# Mutating a nanobody against ribosomal protein bS20

The target was bS20, a protein of the small ribosomal subunit, from an unclassified Candidatus Dependentiae bacterium.

Target sequence: MANTKSAKKNIRKSEQRRLVNASRRTAVKTSIKKVNVALEAGATKEVAEQLLRTVSAELGRAKSKGTIHRNAAARRMSRLAKKVAGAYATK

Starting nanobody: EVQLQESGGGLVQAGGSLRLSCAASGSISTIYMTGWYRQAPGKQREVVAVIFDDGLTAYVDSVKGRFTISRDNAKNTVYLQMNSLKPEDTAVYYCNVRVDSDTSKGEWGKGTLVTVSS

The two are predicted to dock like this:
Amino acid sequence: MANTKSAKKNIRKSEQRRLVNASRRTAVKTSIKKVNVALEAGATKEVAEQLLRTVSAELGRAKSKGTIHRNAAARRMSRLAKKVAGAYATK
Amino acid sequence: EVQLQESGGGLVQAGGSLRLSCAASGSISTIYMTGWYRQAPGKQREVVAVIFDDGLTAYVDSVKGRFTISRDNAKNTVYLQMNSLKPEDTAVYYCNVRVDSDTSKGEWGKGTLVTVSS
């Protein structure tokens, strides 16, 4: 009977982890979308960089909790930072 | 569709304050971002401040520290509190929204005129 009680606990923990990971993935997606929408809305460089800091925080949280591999987090951040830099590069 | 109604403009002396309102109706649960924009005579319409559905805000540098965008969810209304107004802030102010899953853009209303005299 110990295995049955332990198995029920493990199923509940696994389901809770799945829900939390989905929420973290959504938070990352949402923060990235804010940067893109702000760029389309003509935000200043300082506004875009403020939103980038939010993306960095969400990716860092997702990485430390195992939701996203660190290489994927770095790649997403690098691409987004280049996009923001390009939007405000020279004239 | 989302319908917007701006109000709160008027004539004010430099250093004064005004609060603009943008009341939303219709498919408001689809709104991702609400923005205040302004158009001065002879200039292009420009973004002033934005607020996202989770409450995150962002401002253009020229109004940062003087203007505050906020939302009252119970009234489905977004506000722009404008303090320390300058003659350069004189413009017609518009609100507009971006929806998460729709490529259509909201209609621009008539706006609300803000005149700041020196």

The site comprised two helical stretches, T30 to A41 and E46 to T54, and the loop between them. It mixed nonpolar residues, such as V37 and L51, with the charged K33, K34, E40 and E46. Numbering is sequential along each chain and follows no antibody scheme.

All structures were computer models, and binding effects were predicted from their interfaces, not measured. Each mutant was compared with the template, the best design up to that point.

## 1. Position 52

Changing F to L at position 52, in CDR2, was predicted to weaken binding greatly. The binder's F52 had packed against target K34 and L51, whereas the mutant could not be docked reliably. Leucine is also hydrophobic, so the ring's size or flat shape probably mattered.

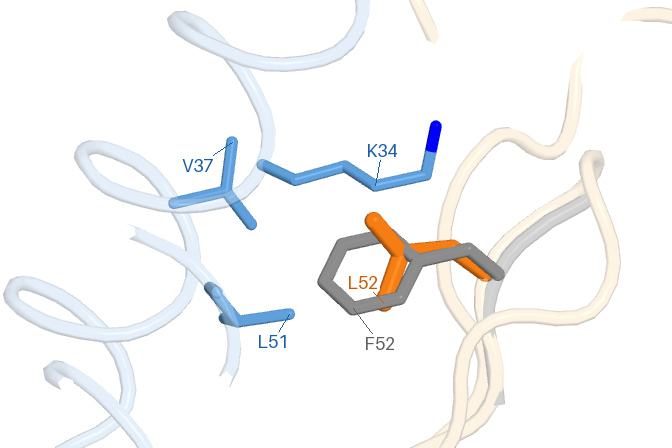
F to L at position 52, overlaid on the template's pose near target K34, V37 and L51, with the old side chain gray, the new one orange and target residues blue. Throughout, dashed lines are the polar contacts of just the one model drawn; only those that persist from model to model count as bonds in the text.

## 2. Position 100

With D to P at position 100, in CDR3, the mutant outperformed the template in silico and replaced it. Neither residue held a steady contact with the target, although binder A58 gained packing against target L51. The benefit may have been indirect, through stiffening the loop or removing a charge.

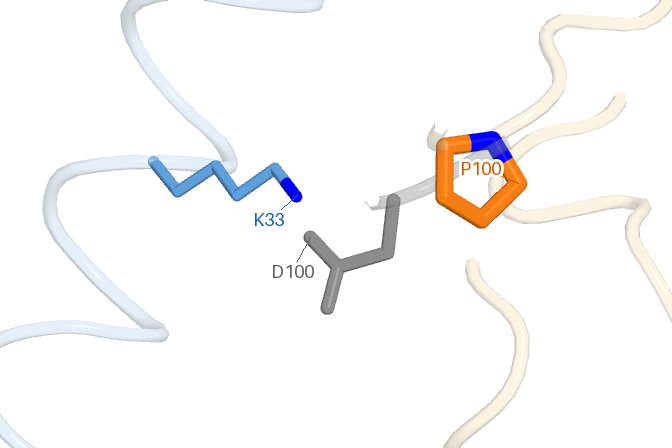
D to P at position 100, with target K33.

## 3. Position 52

Predicted binding was essentially unchanged by F to Y at position 52, and the template stayed. Tyrosine preserved the packing on target K34 and L51, consistent with a need for an aromatic ring. Its added hydrogen bond to the K34 backbone brought no clear gain.

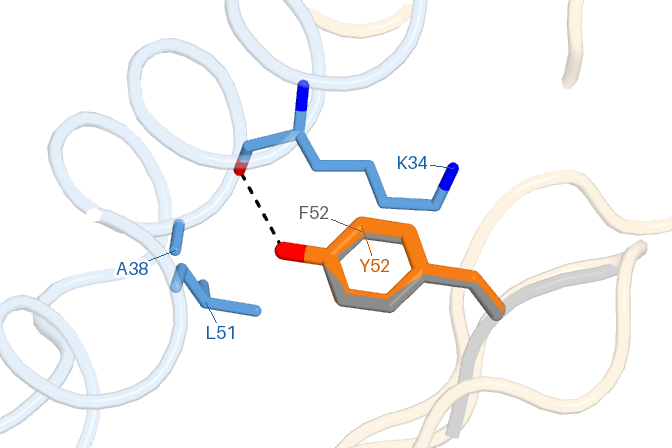
F to Y at position 52, with target K34, A38 and L51.

## 4. Position 54

The mutation D to A at position 54, in CDR2, sharply reduced predicted binding. Alanine could not keep the salt bridge to target K34, and the pose shifted. Binder D53 took over the bridge, but L56 slid from target K34 to Q50, and binder A58 lost its packing. D54 apparently helped hold CDR2 in register.

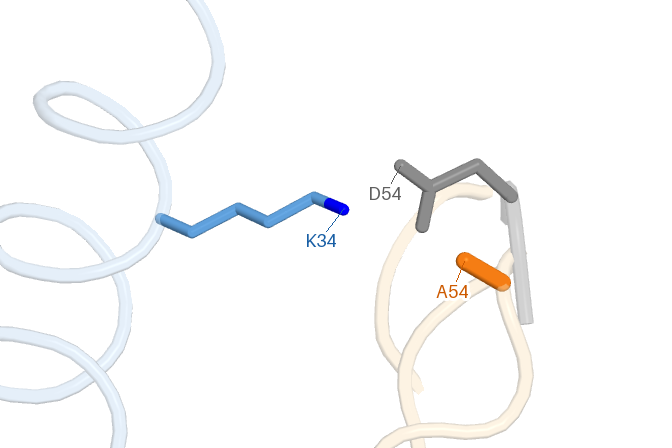
D to A at position 54, with target K34.

## 5. Positions 52, 100 and 104

A mutant combining F to I at position 52, P to W at position 100 and S to A at position 104 underperformed badly in silico. No dependable pose emerged. Losing the ring that lay against target K34 and L51 was a plausible cause, though the mutations were not separated.

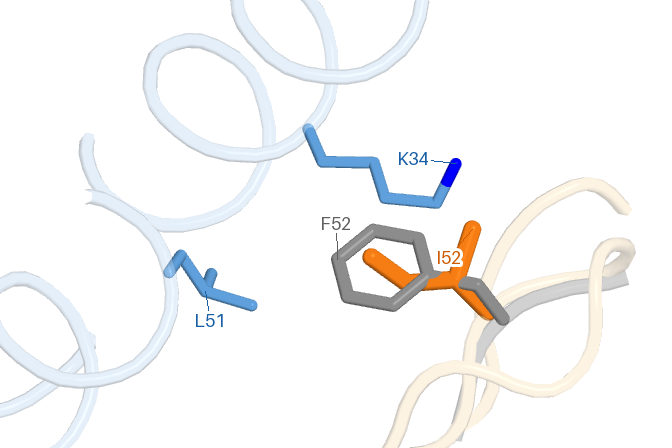
F to I at position 52, overlaid on the template's pose near target K34 and L51.

## 6. Positions 52, 103 and 104

Together, F to L at position 52, T to D at position 103 and S to E at position 104 were predicted to weaken binding severely. In the template, CDR3's T103 lay against target V37 and S104 grazed E40. The mutant's placement was uncertain, as it had been with L52 alone, so the new acids could not be judged.

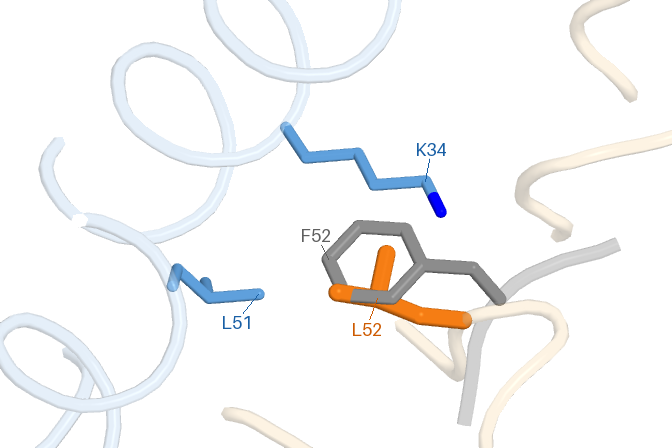
F to L at position 52, with target K34 and L51.

## 7. Positions 57, 103 and 104

Combining T to S at position 57, T to D at position 103 and S to V at position 104 left predicted binding about the same, and the template was retained. Binder T103 had packed on target V37, while T57 and S104 only brushed Q50 and E40. None of the replacements made steady contact, suggesting that these interactions were dispensable.

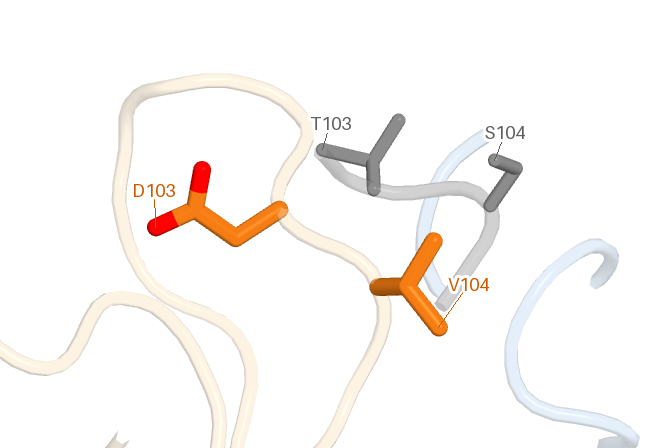
T to D at position 103 and S to V at position 104, with the template overlaid on the mutant's pose.

## 8. Position 104

The mutant with S to G at position 104 matched the template in silico and was not adopted. The faint contact with target E40 disappeared, while binder Y32 gained packing on target K34. The serine side chain seemed to contribute little.

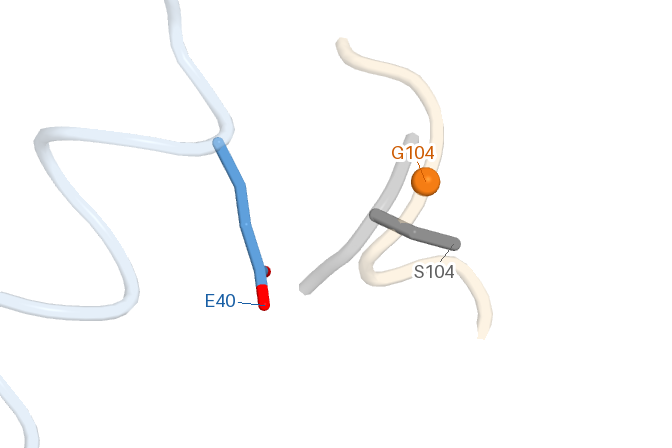
S to G at position 104, with target E40.

## 9. Position 56

Substituting L to V at position 56, in CDR2, barely altered predicted binding, so leucine stayed. The shorter valine still packed on target K34 but no longer reached L51. Binder A58 gained contact with target V47, perhaps compensating.

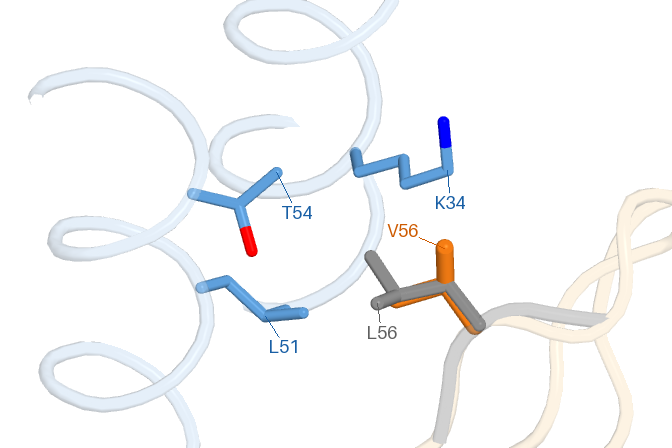
L to V at position 56, with target K34, L51 and T54.

## 10. Position 32

The mutation Y to F at position 32, in CDR1, was predicted to strengthen binding and entered the template. Tyrosine had packed on target K33 and V37; phenylalanine also reached K34, although binder A58 lost contact with target L51. Lysine has a hydrocarbon stem beneath its charged tip, and a ring without a hydroxyl may have settled more easily against these stems.

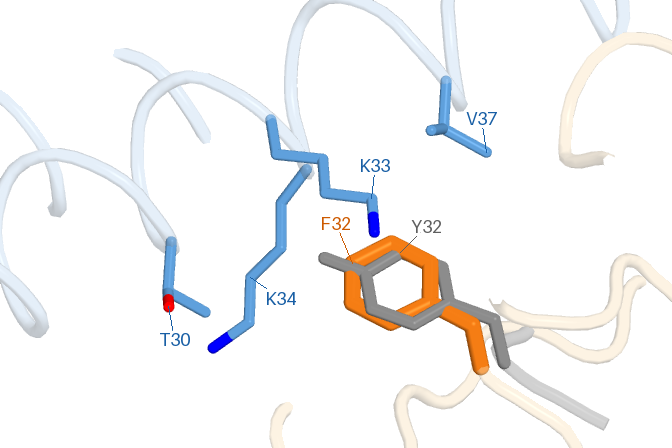
Y to F at position 32, with target T30, K33, K34 and V37.

## 11. Positions 52, 58 and 98

Predicted binding fell steeply with F to L at position 52, A to M at position 58 and R to I at position 98. Binder A58 had rested on target Q50, and R98, in CDR3, on V37 and A41. The mutant had no reliable pose, but L52 alone had done that before, leaving the other mutations' effects unknown.

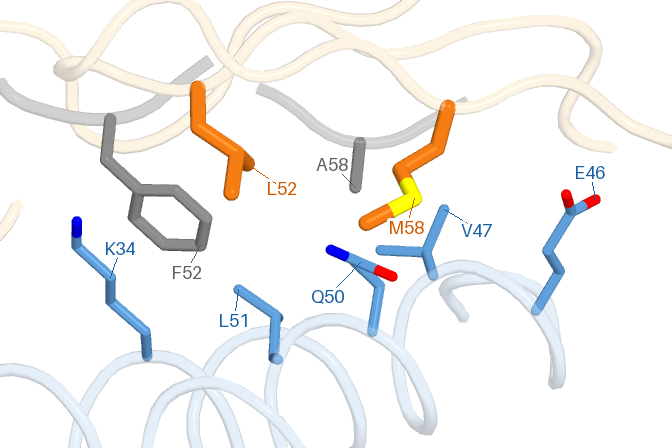
A to M at position 58 and F to L at position 52, with target K34, E46, V47, Q50 and L51.

## 12. Positions 32, 54 and 59

The combination of F to L at position 32, D to Q at position 54 and Y to R at position 59 greatly underperformed in silico. Binder L32 touched target T30 instead of K33, K34 and V37. Q54 offered target K34 a hydrogen bond in place of a salt bridge, and position 59 lost its backbone hydrogen bond to target Q50. The pose shifted, with binder D53 again pairing with K34. No single mutation could be blamed.

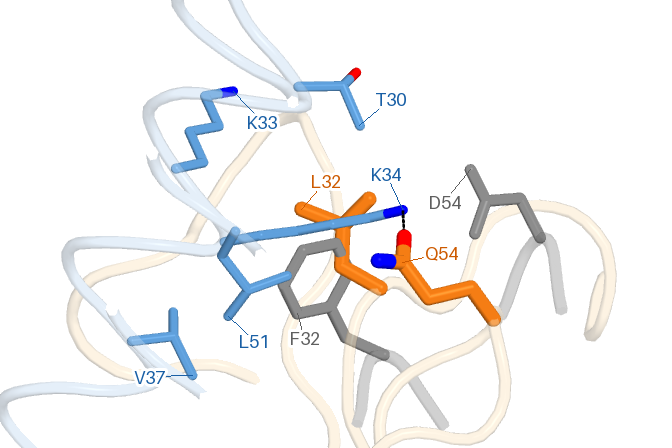
F to L at position 32 and D to Q at position 54, with target T30, K33, K34, V37 and L51.

## 13. Position 34

Predicted binding was reduced by T to K at position 34, in the binder's CDR1. Neither side chain steadily touched the target, so the contacts did not explain the loss.

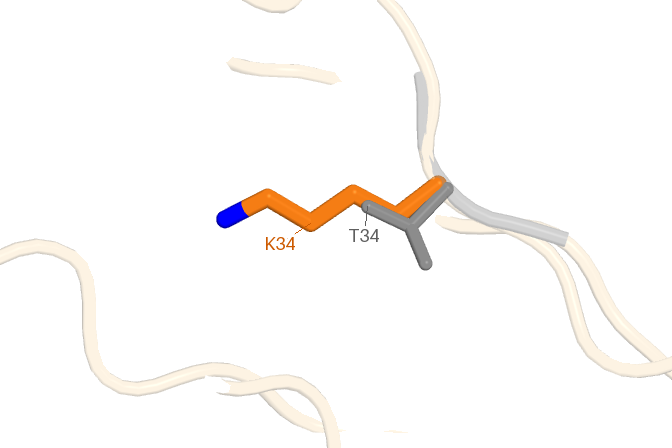
T to K at position 34 of the binder.

## 14. Position 104

With S to K at position 104, predicted binding was unchanged and the template stood. Serine had grazed target E40, but lysine formed no lasting contact despite its complementary charge. This position appeared to lie too far out to matter much.

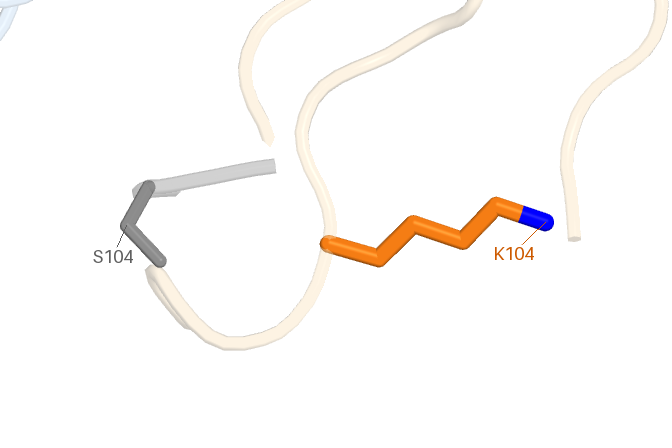
S to K at position 104, with the template overlaid on the mutant's pose.

## 15. Position 58

Changing A to L at position 58, in CDR2, was predicted to weaken binding substantially. Alanine had packed on target Q50, and leucine touched V47 and L51 as well. The wider contact did not help, possibly because a branched side chain crowded a tight space.

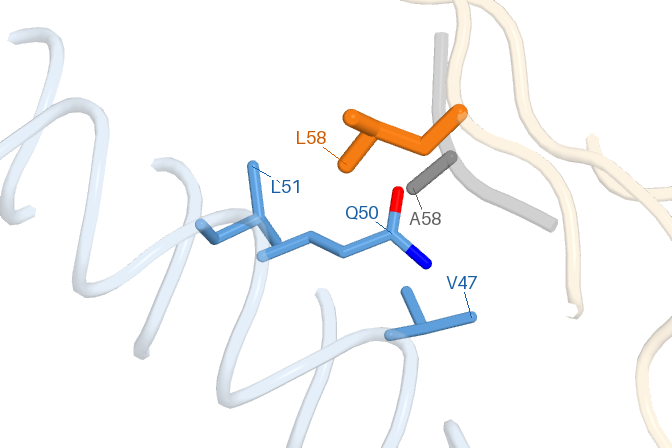
A to L at position 58, with target V47, Q50 and L51.

## 16. Position 32

The mutant with F to K at position 32 underperformed by a wide margin in silico. The ring's packing on target K33, K34 and V37 vanished, and the new positive charge sat near K33. Both lost packing and repulsion probably contributed.

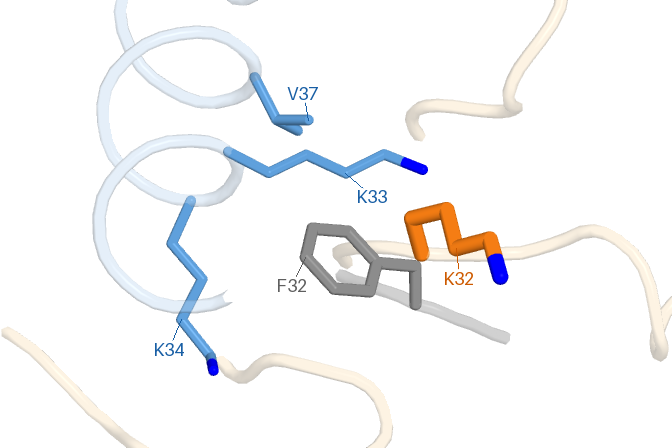
F to K at position 32, with target K33, K34 and V37.

## 17. Position 58

The mutation A to R at position 58 reduced predicted binding. Arginine kept the contact with target Q50, added L51 and hydrogen-bonded to T54, while binder D61 gained a backbone hydrogen bond to target E46. Bulk again seemed costly, though flexibility and polar contacts may explain why arginine fared less poorly than leucine.

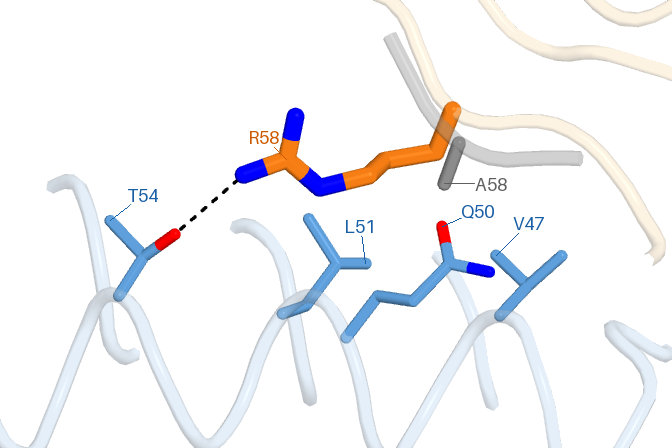
A to R at position 58, with target V47, Q50, L51 and T54.

## 18. Position 52

Introducing F to E at position 52 cut predicted binding drastically, leaving no trustworthy pose. Glutamate might in principle pair with target K34, but it presumably could not replace a ring covering that lysine's stem and the nonpolar L51.

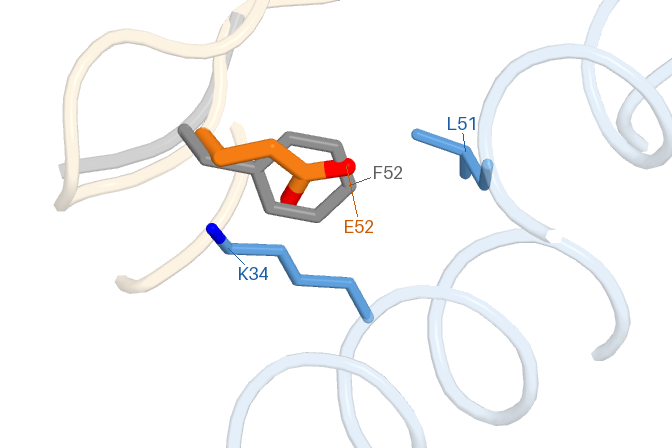
F to E at position 52, overlaid on the template's pose near target K34 and L51.

## 19. Positions 33, 99 and 100

With M to F at position 33, V to R at position 99 and P to E at position 100, predicted binding improved, and all three mutations were kept. In CDR1, methionine had packed on target V37 and A38, whereas phenylalanine covered V37 and A41. E100 formed a salt bridge with target K33, which proline had only brushed; position 99 made no steady contact before or after.

Elsewhere, binder V50 met target V47, binder L56 reached target T54 and binder D61 gained a backbone hydrogen bond to target E46, while binder R98 left target V37. The new ring and salt bridge were plausible contributors, but neither was tested alone.

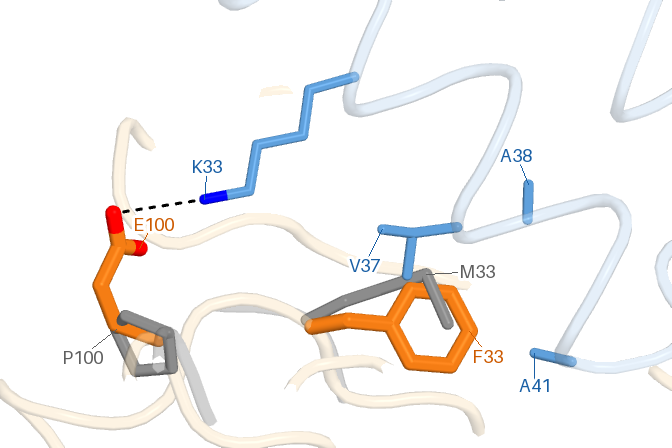
M to F at position 33 and P to E at position 100, with target K33, V37, A38 and A41.

## The resulting design

Mutant 19 was the best overall, with a confidently modelled interface, and far outperformed the starting nanobody in silico. It differed from the start by F32, F33, R99 and E100.

Final sequence: EVQLQESGGGLVQAGGSLRLSCAASGSISTIFFTGWYRQAPGKQREVVAVIFDDGLTAYVDSVKGRFTISRDNAKNTVYLQMNSLKPEDTAVYYCNVRRESDTSKGEWGKGTLVTVSS

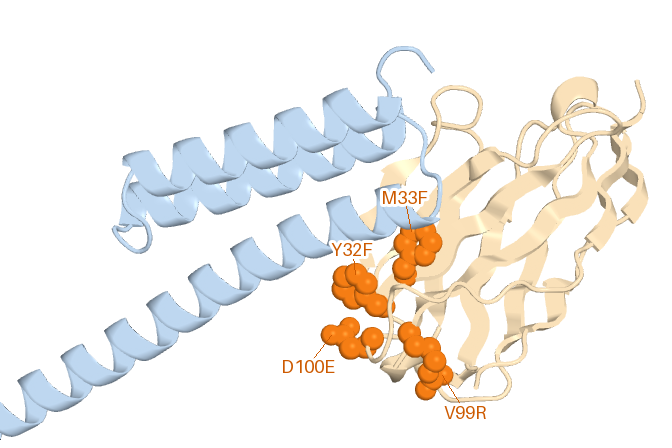
The final complex, with the target pale blue, the binder pale orange and side chains that differ from the start as orange spheres.

## What the target wants from a binder

The predictions favored aromatic rings over the target's nonpolar surface and lysine stems: F or Y at binder position 52, against K34 and L51, and F at position 32, against K33, K34 and V37. They also favored aspartate at position 54 to pair with target K34, and a small alanine at position 58 beside target Q50.

Binder F33 over target V37 and A41, and binder E100 opposite target K33, were supported only as part of a combination. Binder R98's salt bridge to target E40 and framework contacts around the target's loop rounded out the modelled interface, but were not tested individually. Binder position 56 accepted L or V, and position 104 tolerated varied side chains.

The predictions argued against losing the ring at binder position 52, removing the acid at 54, enlarging 58, or placing lysine at 32 or 34.